Side-chain edits to a nanobody directed at a VRR-NUC domain-containing protein

The target was a VRR-NUC domain-containing protein, represented by this sequence: MRESQIEKALVQQVKALGGEVRKVKWIGRNSAPDRLVMIKGNSFWAELKAPGEKPTPAQAREHERMRNMGQRIEVIDSIEQIQDLLK

The starting nanobody, numbered sequentially rather than by an antibody scheme, was: QVQLVESGGGMVQPGGSLRLSCAASGFLFRNFHMAWVRRAPGKGPEWVSTIRAFGGTTYYADSVKGRFTISRDNAKNTLYLQMNSLKPEDTALYYCARILYLSHYSDLEGMDYWGQGTQVTVSS

Folding the sequences together gives this model.
Amino acid sequence: MRESQIEKALVQQVKALGGEVRKVKWIGRNSAPDRLVMIKGNSFWAELKAPGEKPTPAQAREHERMRNMGQRIEVIDSIEQIQDLLK
Amino acid sequence: QVQLVESGGGMVQPGGSLRLSCAASGFLFRNFHMAWVRRAPGKGPEWVSTIRAFGGTTYYADSVKGRFTISRDNAKNTLYLQMNSLKPEDTALYYCARILYLSHYSDLEGMDYWGQGTQVTVSS
């Protein structure tokens, strides 16, 4: 399974709920999460990985900073986990 | 500075109950997924239970399903594990862990901070 298949499943399931997914980059900074998922009342940032891959140390540090400022960050490396995230 | 402090362990007879607590500080507790992991004598770490920060979804190892309940109180920055119908094989040092990333709910790899543990001993 490739990261692109996970992205496709995420986009499809978010769209089915009336939401939107946007690709993200920081300007002037590295390690932004890959996507912002926008669903009414339940938005979050998503880091997409191929199965078994994990965030780099730089991504992990950025995720920690964002979570400590109240942002919801989810790492997605399987299609099965997407339904739990969208509840 | 991140701290996780477990408490509530002790000795109980088989069939007994204990409630473990984990006091968290140094981070925005409500935004982090949390887990309980145990280490029995002579064995490596065994995942017990995970609770998501958002939506409150819970997951359990097969060996504890129906007997243990994970919960959290975000107002008190505290994670709990209610353990009922305890068995001798539940004897272990129980750790509270903060999850930095959650790929599979039973993976230990995404856990970045651990407490010192609280001992649970189940024997007659």
């Amino acid at each position: 399974m490739r990261e692109s298949q996970i992205e496709k499943a995420l986009v499809q399931q978010v769209k089915a709920l009336g939401g939107e997914v946007r690709k993200v980059k920081w300007i002037g900074r590295n390690s932004a999460p890959d996507r912002l998922v926008m669903i009414k009342g339940n938005s979050f940032w998503a880091e997409l990985k191929a199965p078994g891959e994990k965030p780099t140390p730089a991504q992990a540090r950025e995720h920690e900073r964002m979570r400590n400022m109240g942002q919801r960050i989810e790492v997605i490396d399987s299609i099965e986990q997407i339904q739990d995230l969208l509840k | 500075q991140v701290q996780l402090v477990e408490s509530g362990g002790g000795m109980v007879q088989p069939g007994g109950s204990l409630r473990l607590s984990c006091a968290a500080s140094g981070f925005l507790f409500r935004n982090f997924h949390m887990a309980w992991v145990r280490r029995a004598p002579g064995k490596g770490p065994e995942w017990v239970s995970t609770i998501r920060a958002f939506g409150g979804t819970t997951y359990y190892a097969d060996s504890v399903k129906g007997r243990f309940t994970i919960s959290r109180d975000n107002a008190k920055n505290t994670l709990y594990l209610q353990m009922n119908s305890l068995k001798p094989e539940d004897t272990a040092l129980y750790y509270c862990a903060r999850i930095l990333y959650l790929s599979h709910y039973s993976d230990l790899e995404g856990m970045d901070y651990w407490g010192q543990g609280t001992q649970v001993t189940v024997s007659s």

All structures and binding effects described here were predicted by computation, and none was observed in an experiment.

In the first trial, once Leu28Asn and Arg98His were made in the binder, the predicted interaction was undermined. Leu28, in CDR1, had rested against target Asn68 and hydrogen-bonded to it through the backbone, while Arg98, in CDR3, had formed a salt bridge with target Glu64. The variant could not be placed reliably on the target, and neither edit could be blamed individually.

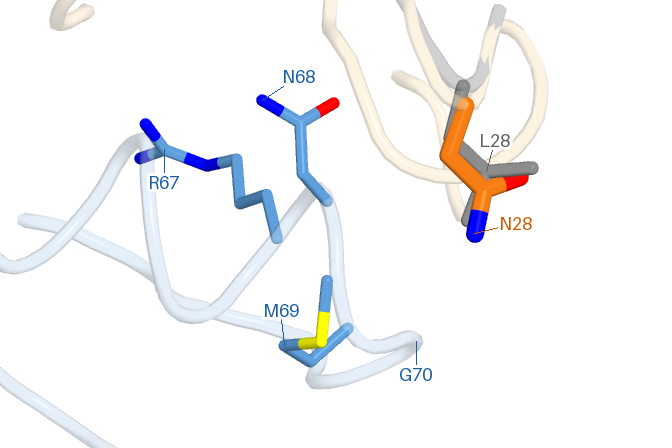
Leu28Asn near target Arg67, Asn68, Met69 and Gly70, with the old side chain gray, the new one orange and target residues blue. The close-ups each come from a single predicted structure, whose polar contacts are dashed; the text goes by what most predictions agree on, which may be fewer bonds.

The binder with His104Arg, in CDR3, was a stronger predicted hit than the starting design. Histidine had made no lasting contact, whereas arginine lay against target Ser78 and its backbone hydrogen-bonded to target Asp77. Binder Ser103 also gained a bond to Asp77, and binder Tyr105 met target Pro51 and Gly52, suggesting that this whole stretch of loop was better seated. The edit was carried forward.

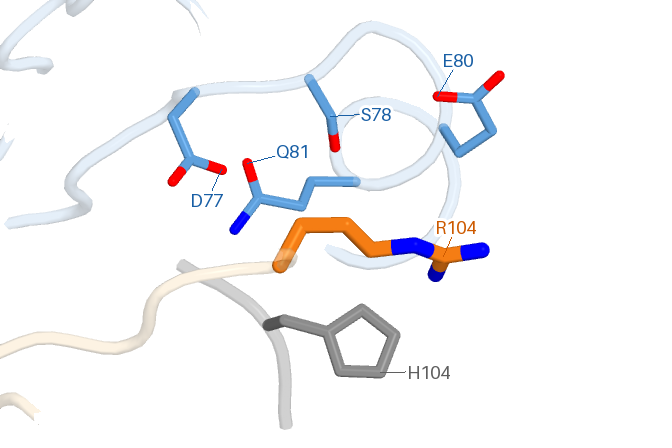
His104Arg with target Asp77, Ser78, Glu80 and Gln81.

Leu102Tyr, also in CDR3, was predicted to disfavor complex formation. Leucine had only grazed target Val75 and Gln81, and tyrosine added just a faint contact with target Glu74. Binder Arg104 lost its hold on target Asp77 and Ser78, and binder Arg52 approached the like charge of target Arg72. The larger ring may have displaced the loop.

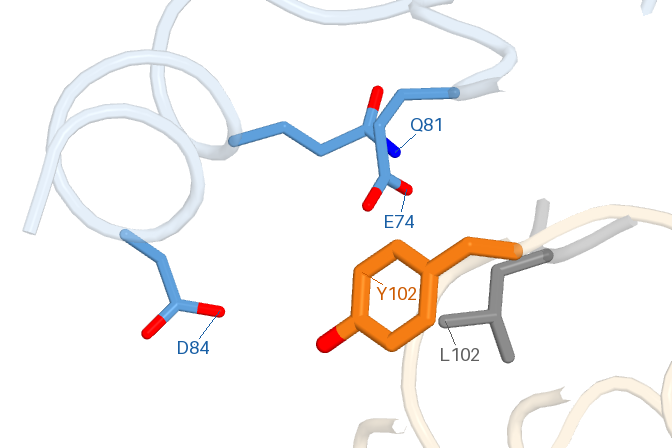
Leu102Tyr with target Glu74, Gln81 and Asp84.

The Leu102Gln variant's computed affinity sank below that of the best design so far. Glutamine brushed the same residues as leucine, but binder Tyr101 left target Val75, and binder Ser103 and Arg104 lost their hydrogen bonds to target Asp77. Since both replacements disturbed their neighbors, leucine perhaps mattered mainly in shaping the loop.

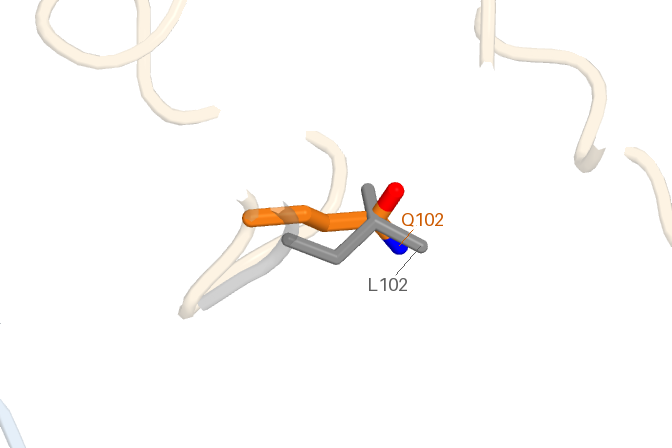
Leu102Gln, with no target residue near enough to be drawn.

Once Tyr101Lys was made in CDR3, the modelled interaction was severely undermined. Tyrosine had nestled against target Lys54, Pro55 and Val75, and the variant had no dependable binding arrangement. Exchanging a broad ring for a flexible, positive chain beside Lys54 plausibly cost packing and added repulsion.

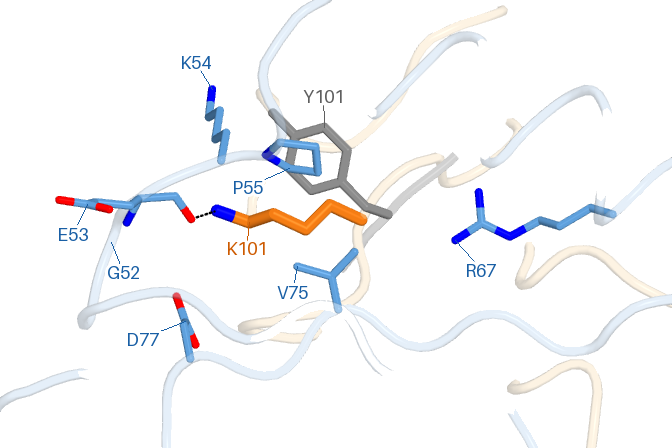
Tyr101Lys among target residues including Lys54, Pro55 and Val75.

The binder with Arg104Leu was predicted to be a hit comparable to the best design so far. Leucine gave up the contacts with target Asp77 and Ser78 and leaned on target Gln81 instead. A positive charge therefore seemed dispensable here, although arginine was retained.

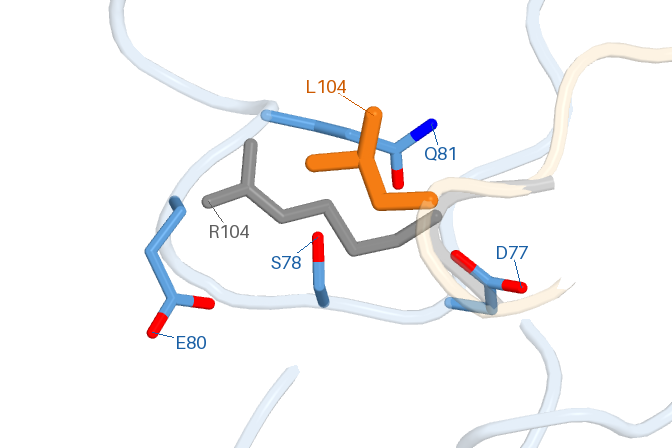
Arg104Leu with target Asp77, Ser78, Glu80 and Gln81.

Phe54Glu, in CDR2, was expected to leave complex formation essentially unaffected. Glutamate lay along target Arg72, as phenylalanine had, and added a salt bridge to it, but also came near the negative charge of target Glu74. Attraction and repulsion may have cancelled, and phenylalanine stayed.

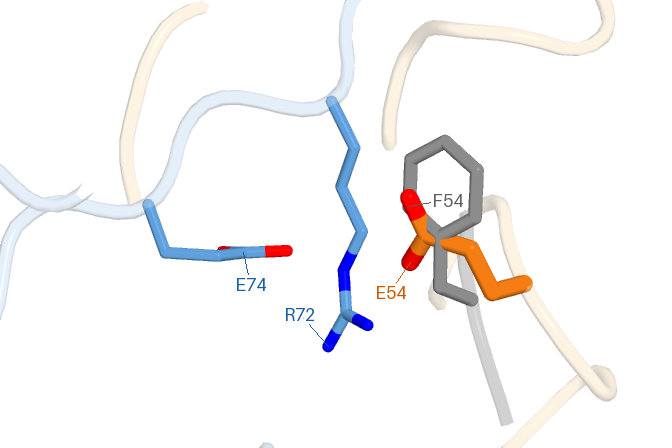
Phe54Glu with target Arg72 and Glu74.

The predicted affinity of the variant combining Leu28Lys and Phe54Tyr fell below that of the best design so far. Lysine kept leucine's contacts with target Asn68, and tyrosine stayed against target Arg72. The visible loss was at binder Asn31, which no longer bonded to the backbone of target Gly70 and Gln71, though neither that loss nor either edit could be singled out as the cause.

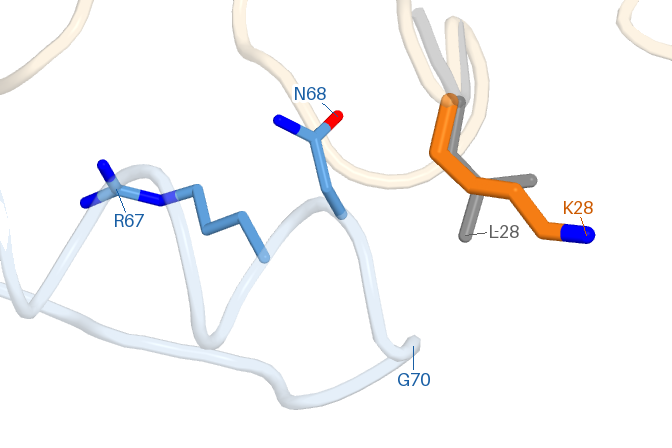
Leu28Lys with target Arg67, Asn68 and Gly70.

Once Arg98Leu was made, the computed interaction was weakened. The salt bridge to target Glu64 disappeared, and leucine found no stable partner. Binder Tyr113 picked up a hydrogen bond to Glu64, but this apparently did not replace a complementary charge.

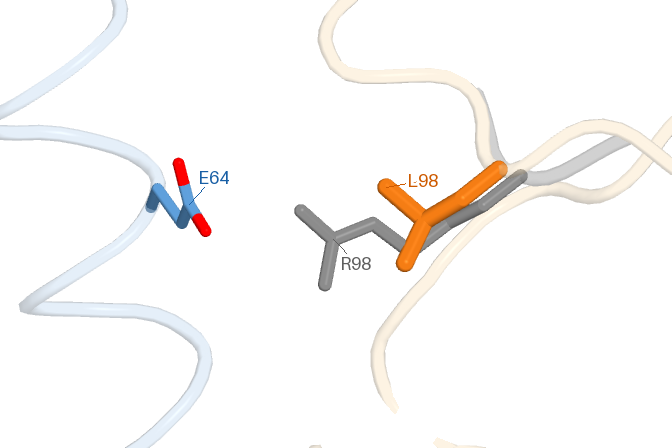
Arg98Leu with target Glu64.

The binder with Tyr101Glu was a far weaker predicted hit than the best design so far. On the target, glutamate kept Pro55 but left Lys54 and Val75 for Ala60, a hydrogen bond with His63 and a salt bridge with Arg67. Binder Ser103 and Arg104 lost their hydrogen bonds to target Asp77. New charge pairs, here and elsewhere in CDR3, seemed a poor exchange for the fit of the ring.

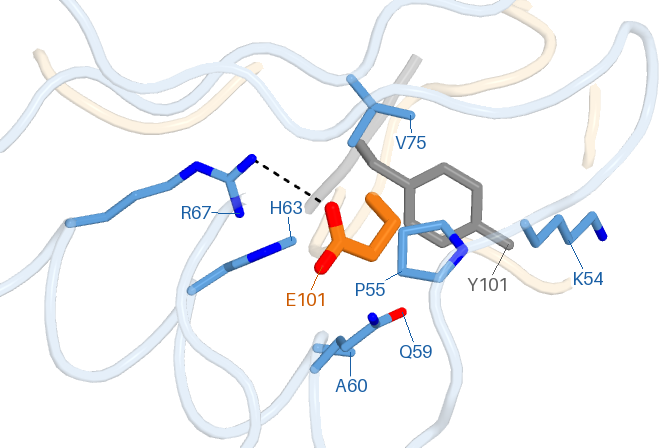
Tyr101Glu among target residues including Lys54, Pro55, His63 and Arg67.

Tyr101Arg was computed to disfavor complex formation. Arginine reached target Ala60 but lost tyrosine's packing and set a positive charge near target Lys54, and the neighboring hydrogen bonds to target Asp77 again vanished. With charges of both signs faring poorly, the position appeared to prefer an uncharged ring.

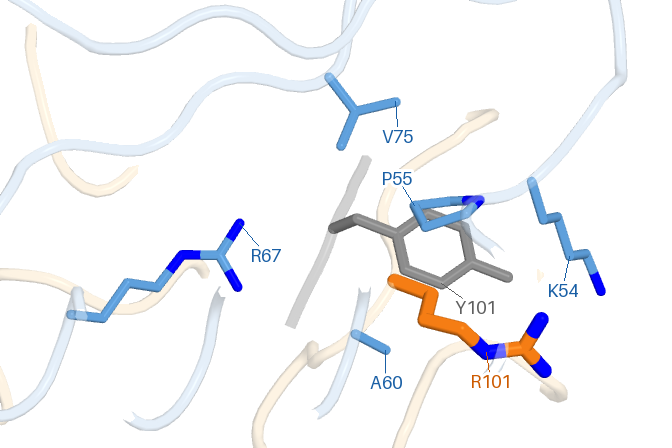
Tyr101Arg with target Lys54, Pro55, Ala60, Arg67 and Val75.

The Phe27Ser variant's modelled affinity dropped below that of the best design so far. Both residues merely skimmed target Asn68, yet binder Leu28 lost its backbone bond to Asn68, and binder Asn31 lost contacts with target Arg67 and Gln71. The phenylalanine may have braced CDR1 from within.

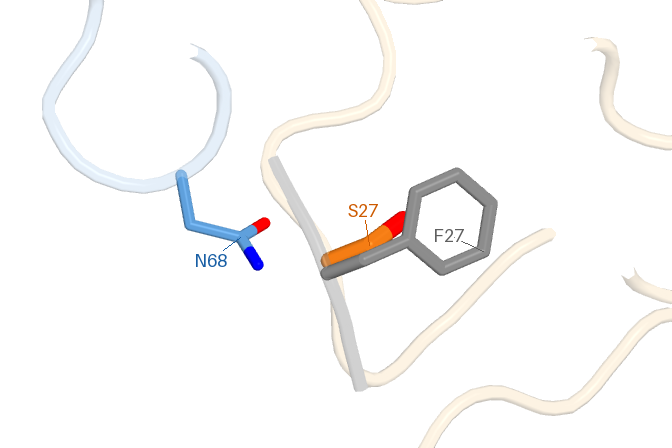
Phe27Ser with target Asn68.

Once Asn31Thr was made in CDR1, the predicted interaction was greatly strengthened. Asparagine had hydrogen-bonded to the backbone of target Arg67, Gly70 and Gln71. Threonine kept only the bond to Arg67, along with the packing against Arg67 and Gly70, so the contacts did not explain the gain. Its branched, less flexible side chain may have steadied the loop. The edit was carried forward alongside His104Arg.

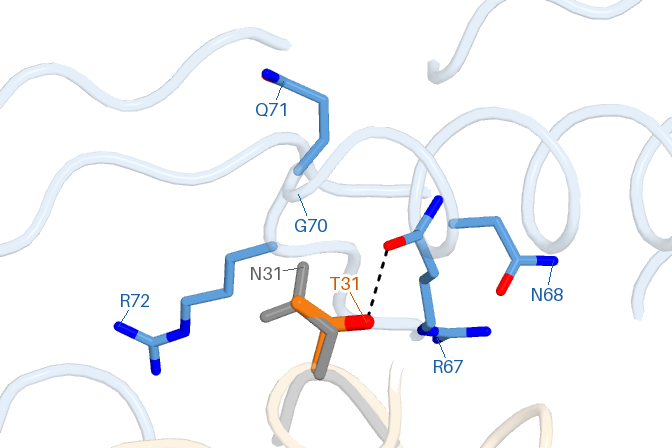
Asn31Thr with target Arg67, Asn68, Gly70, Gln71 and Arg72.

The binder with Thr31Glu and Ser103Thr was a far weaker computed hit than the best design so far. Glu31 still touched target Arg67 and Gly70 but lacked the bond to the Arg67 backbone. Thr103 sat against target Val75 and Asp77 without serine's hydrogen bond, and binder Arg104 lost its contacts. Either edit could have driven the decline.

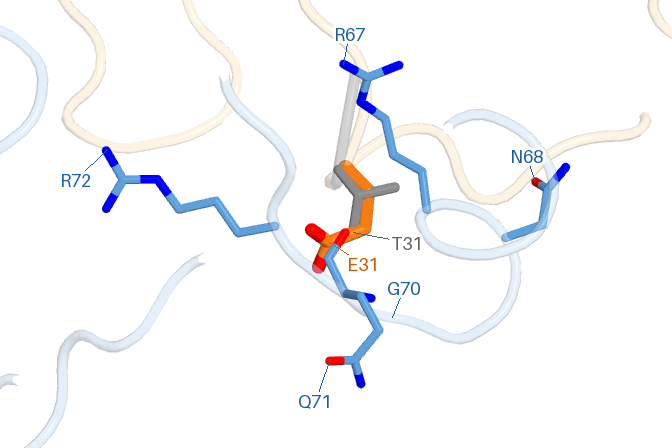
Thr31Glu with target Arg67, Asn68, Gly70, Gln71 and Arg72.

Phe32Thr with Glu109Asp was predicted to disfavor complex formation strongly. In CDR1, phenylalanine had spanned target Glu64, Arg67 and Asn68, while threonine scarcely reached Arg67. In CDR3, aspartate stayed against target Lys54 and gained a salt bridge to it. The missing ring was a plausible cause, but the edits were not tested separately.

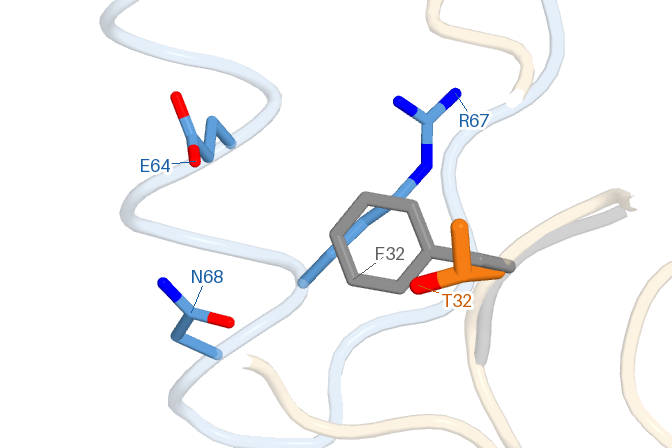
Phe32Thr with target Glu64, Arg67 and Asn68.

With Tyr101Phe and Arg104His, the expected affinity sank below that of the best design so far. Phenylalanine preserved the packing against target Lys54, Pro55 and Val75. The restored histidine again lacked a steady partner, and binder Ser103 and Tyr105 lost contacts with target Asp77 and Pro51, respectively. This largely reversed the second trial, so histidine could have accounted for the decline, leaving the value of the tyrosine hydroxyl unresolved.

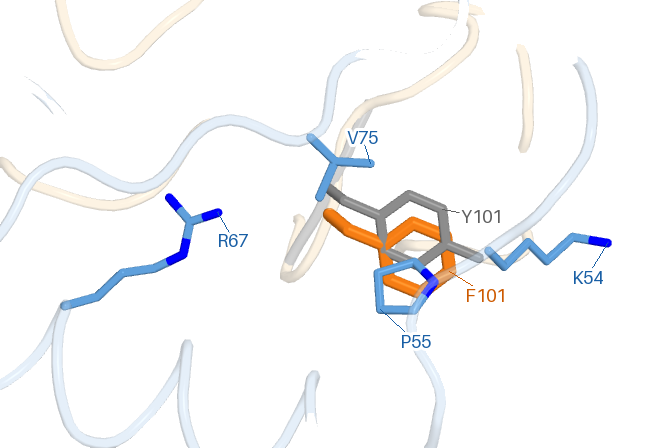
Tyr101Phe with target Lys54, Pro55, Arg67 and Val75.

Once Tyr59Phe and Leu102Arg were made, the modelled interaction was sharply weakened. Without its hydroxyl, the CDR2 ring lost its hydrogen bond to target Asp84 and hardly met that residue. Arg102 lacked the backbone bond to target Gln81 that leucine made in the best design so far, and neighboring contacts with target Val75 and Asp77 were lost. A new salt bridge from binder Arg52 to Asp84 did not appear to compensate, and each edit's share remained unknown.

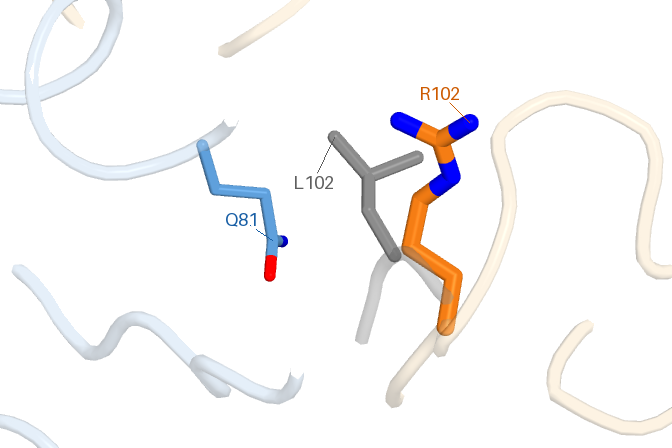
Leu102Arg with target Gln81.

The binder with Glu109Ser was a weaker predicted hit than the best design so far. Serine hydrogen-bonded to target Lys54 where glutamate had lain against it, while binder Leu100 lost contact with target Glu64 and binder Arg104 its bond to target Asp77. A longer, negative side chain may have suited the lysine better.

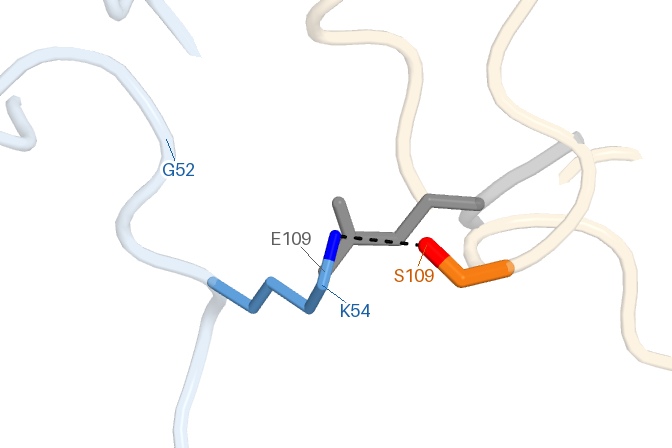
Glu109Ser with target Gly52 and Lys54.

Gly55Asn with Thr57Ile, both in CDR2, was predicted to favor complex formation. Glycine had made no persistent contact, whereas asparagine hydrogen-bonded to the backbone of target Asp84. Isoleucine kept threonine's contact with Asp84 and extended its larger nonpolar surface to target Lys87, although binder Arg52 no longer rested on Asp84. Either edit or both may have helped, and both were kept.

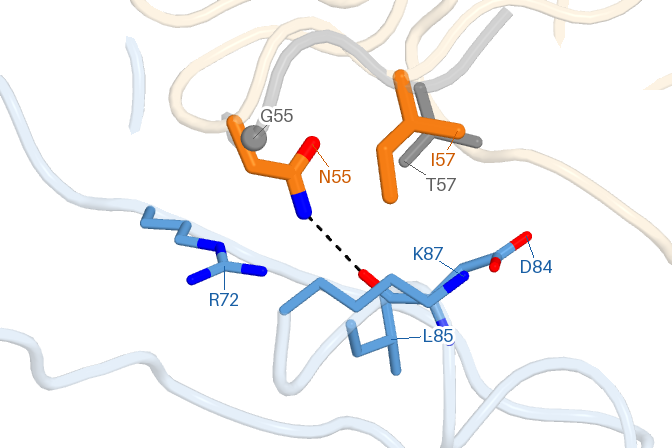
Gly55Asn and Thr57Ile with target Arg72, Asp84, Leu85 and Lys87.

The best design overall carried Asn31Thr, Gly55Asn, Thr57Ile and His104Arg. Its interface was modelled with confidence, and it was predicted to bind far better than the starting nanobody.

Its sequence was: QVQLVESGGGMVQPGGSLRLSCAASGFLFRTFHMAWVRRAPGKGPEWVSTIRAFNGITYYADSVKGRFTISRDNAKNTLYLQMNSLKPEDTALYYCARILYLSRYSDLEGMDYWGQGTQVTVSS

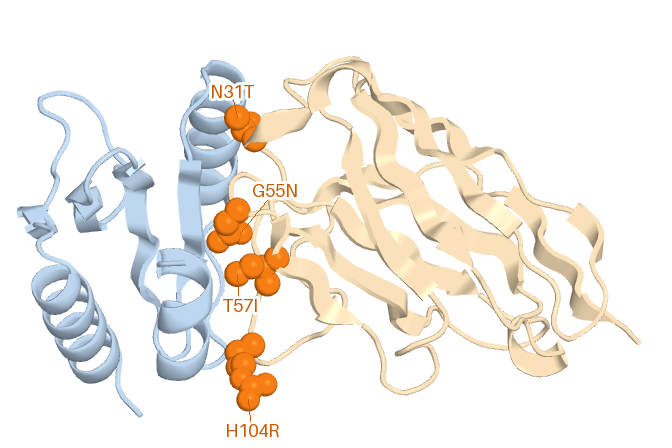
The final complex, with the target pale blue, the binder pale orange and side chains differing from the start as orange spheres.

Taken together, the predictions favored a binder whose CDR3 placed an aromatic ring at position 101 against target Lys54, Pro55 and Val75, with Arg98 opposite target Glu64 and Glu109 beside target Lys54. They favored leucine at binder position 102 and arginine or leucine over histidine at 104, with Ser103 bonded to target Asp77 in the best design. In CDR1, they favored threonine at 31 against the backbone of target Arg67, and phenylalanine at 27. Evidence from paired edits also supported the binder's Phe32 ring over target Arg67 and Asn68, and its polar Asn55, nonpolar Ile57 and hydroxyl-bearing Tyr59 around target Asp84, while a single edit showed that position 54 tolerated glutamate. The predictions disfavored charge at binder position 101, the tested replacements of the lightly contacting Phe27 and Leu102, and new salt bridges obtained at the expense of the fit of CDR3.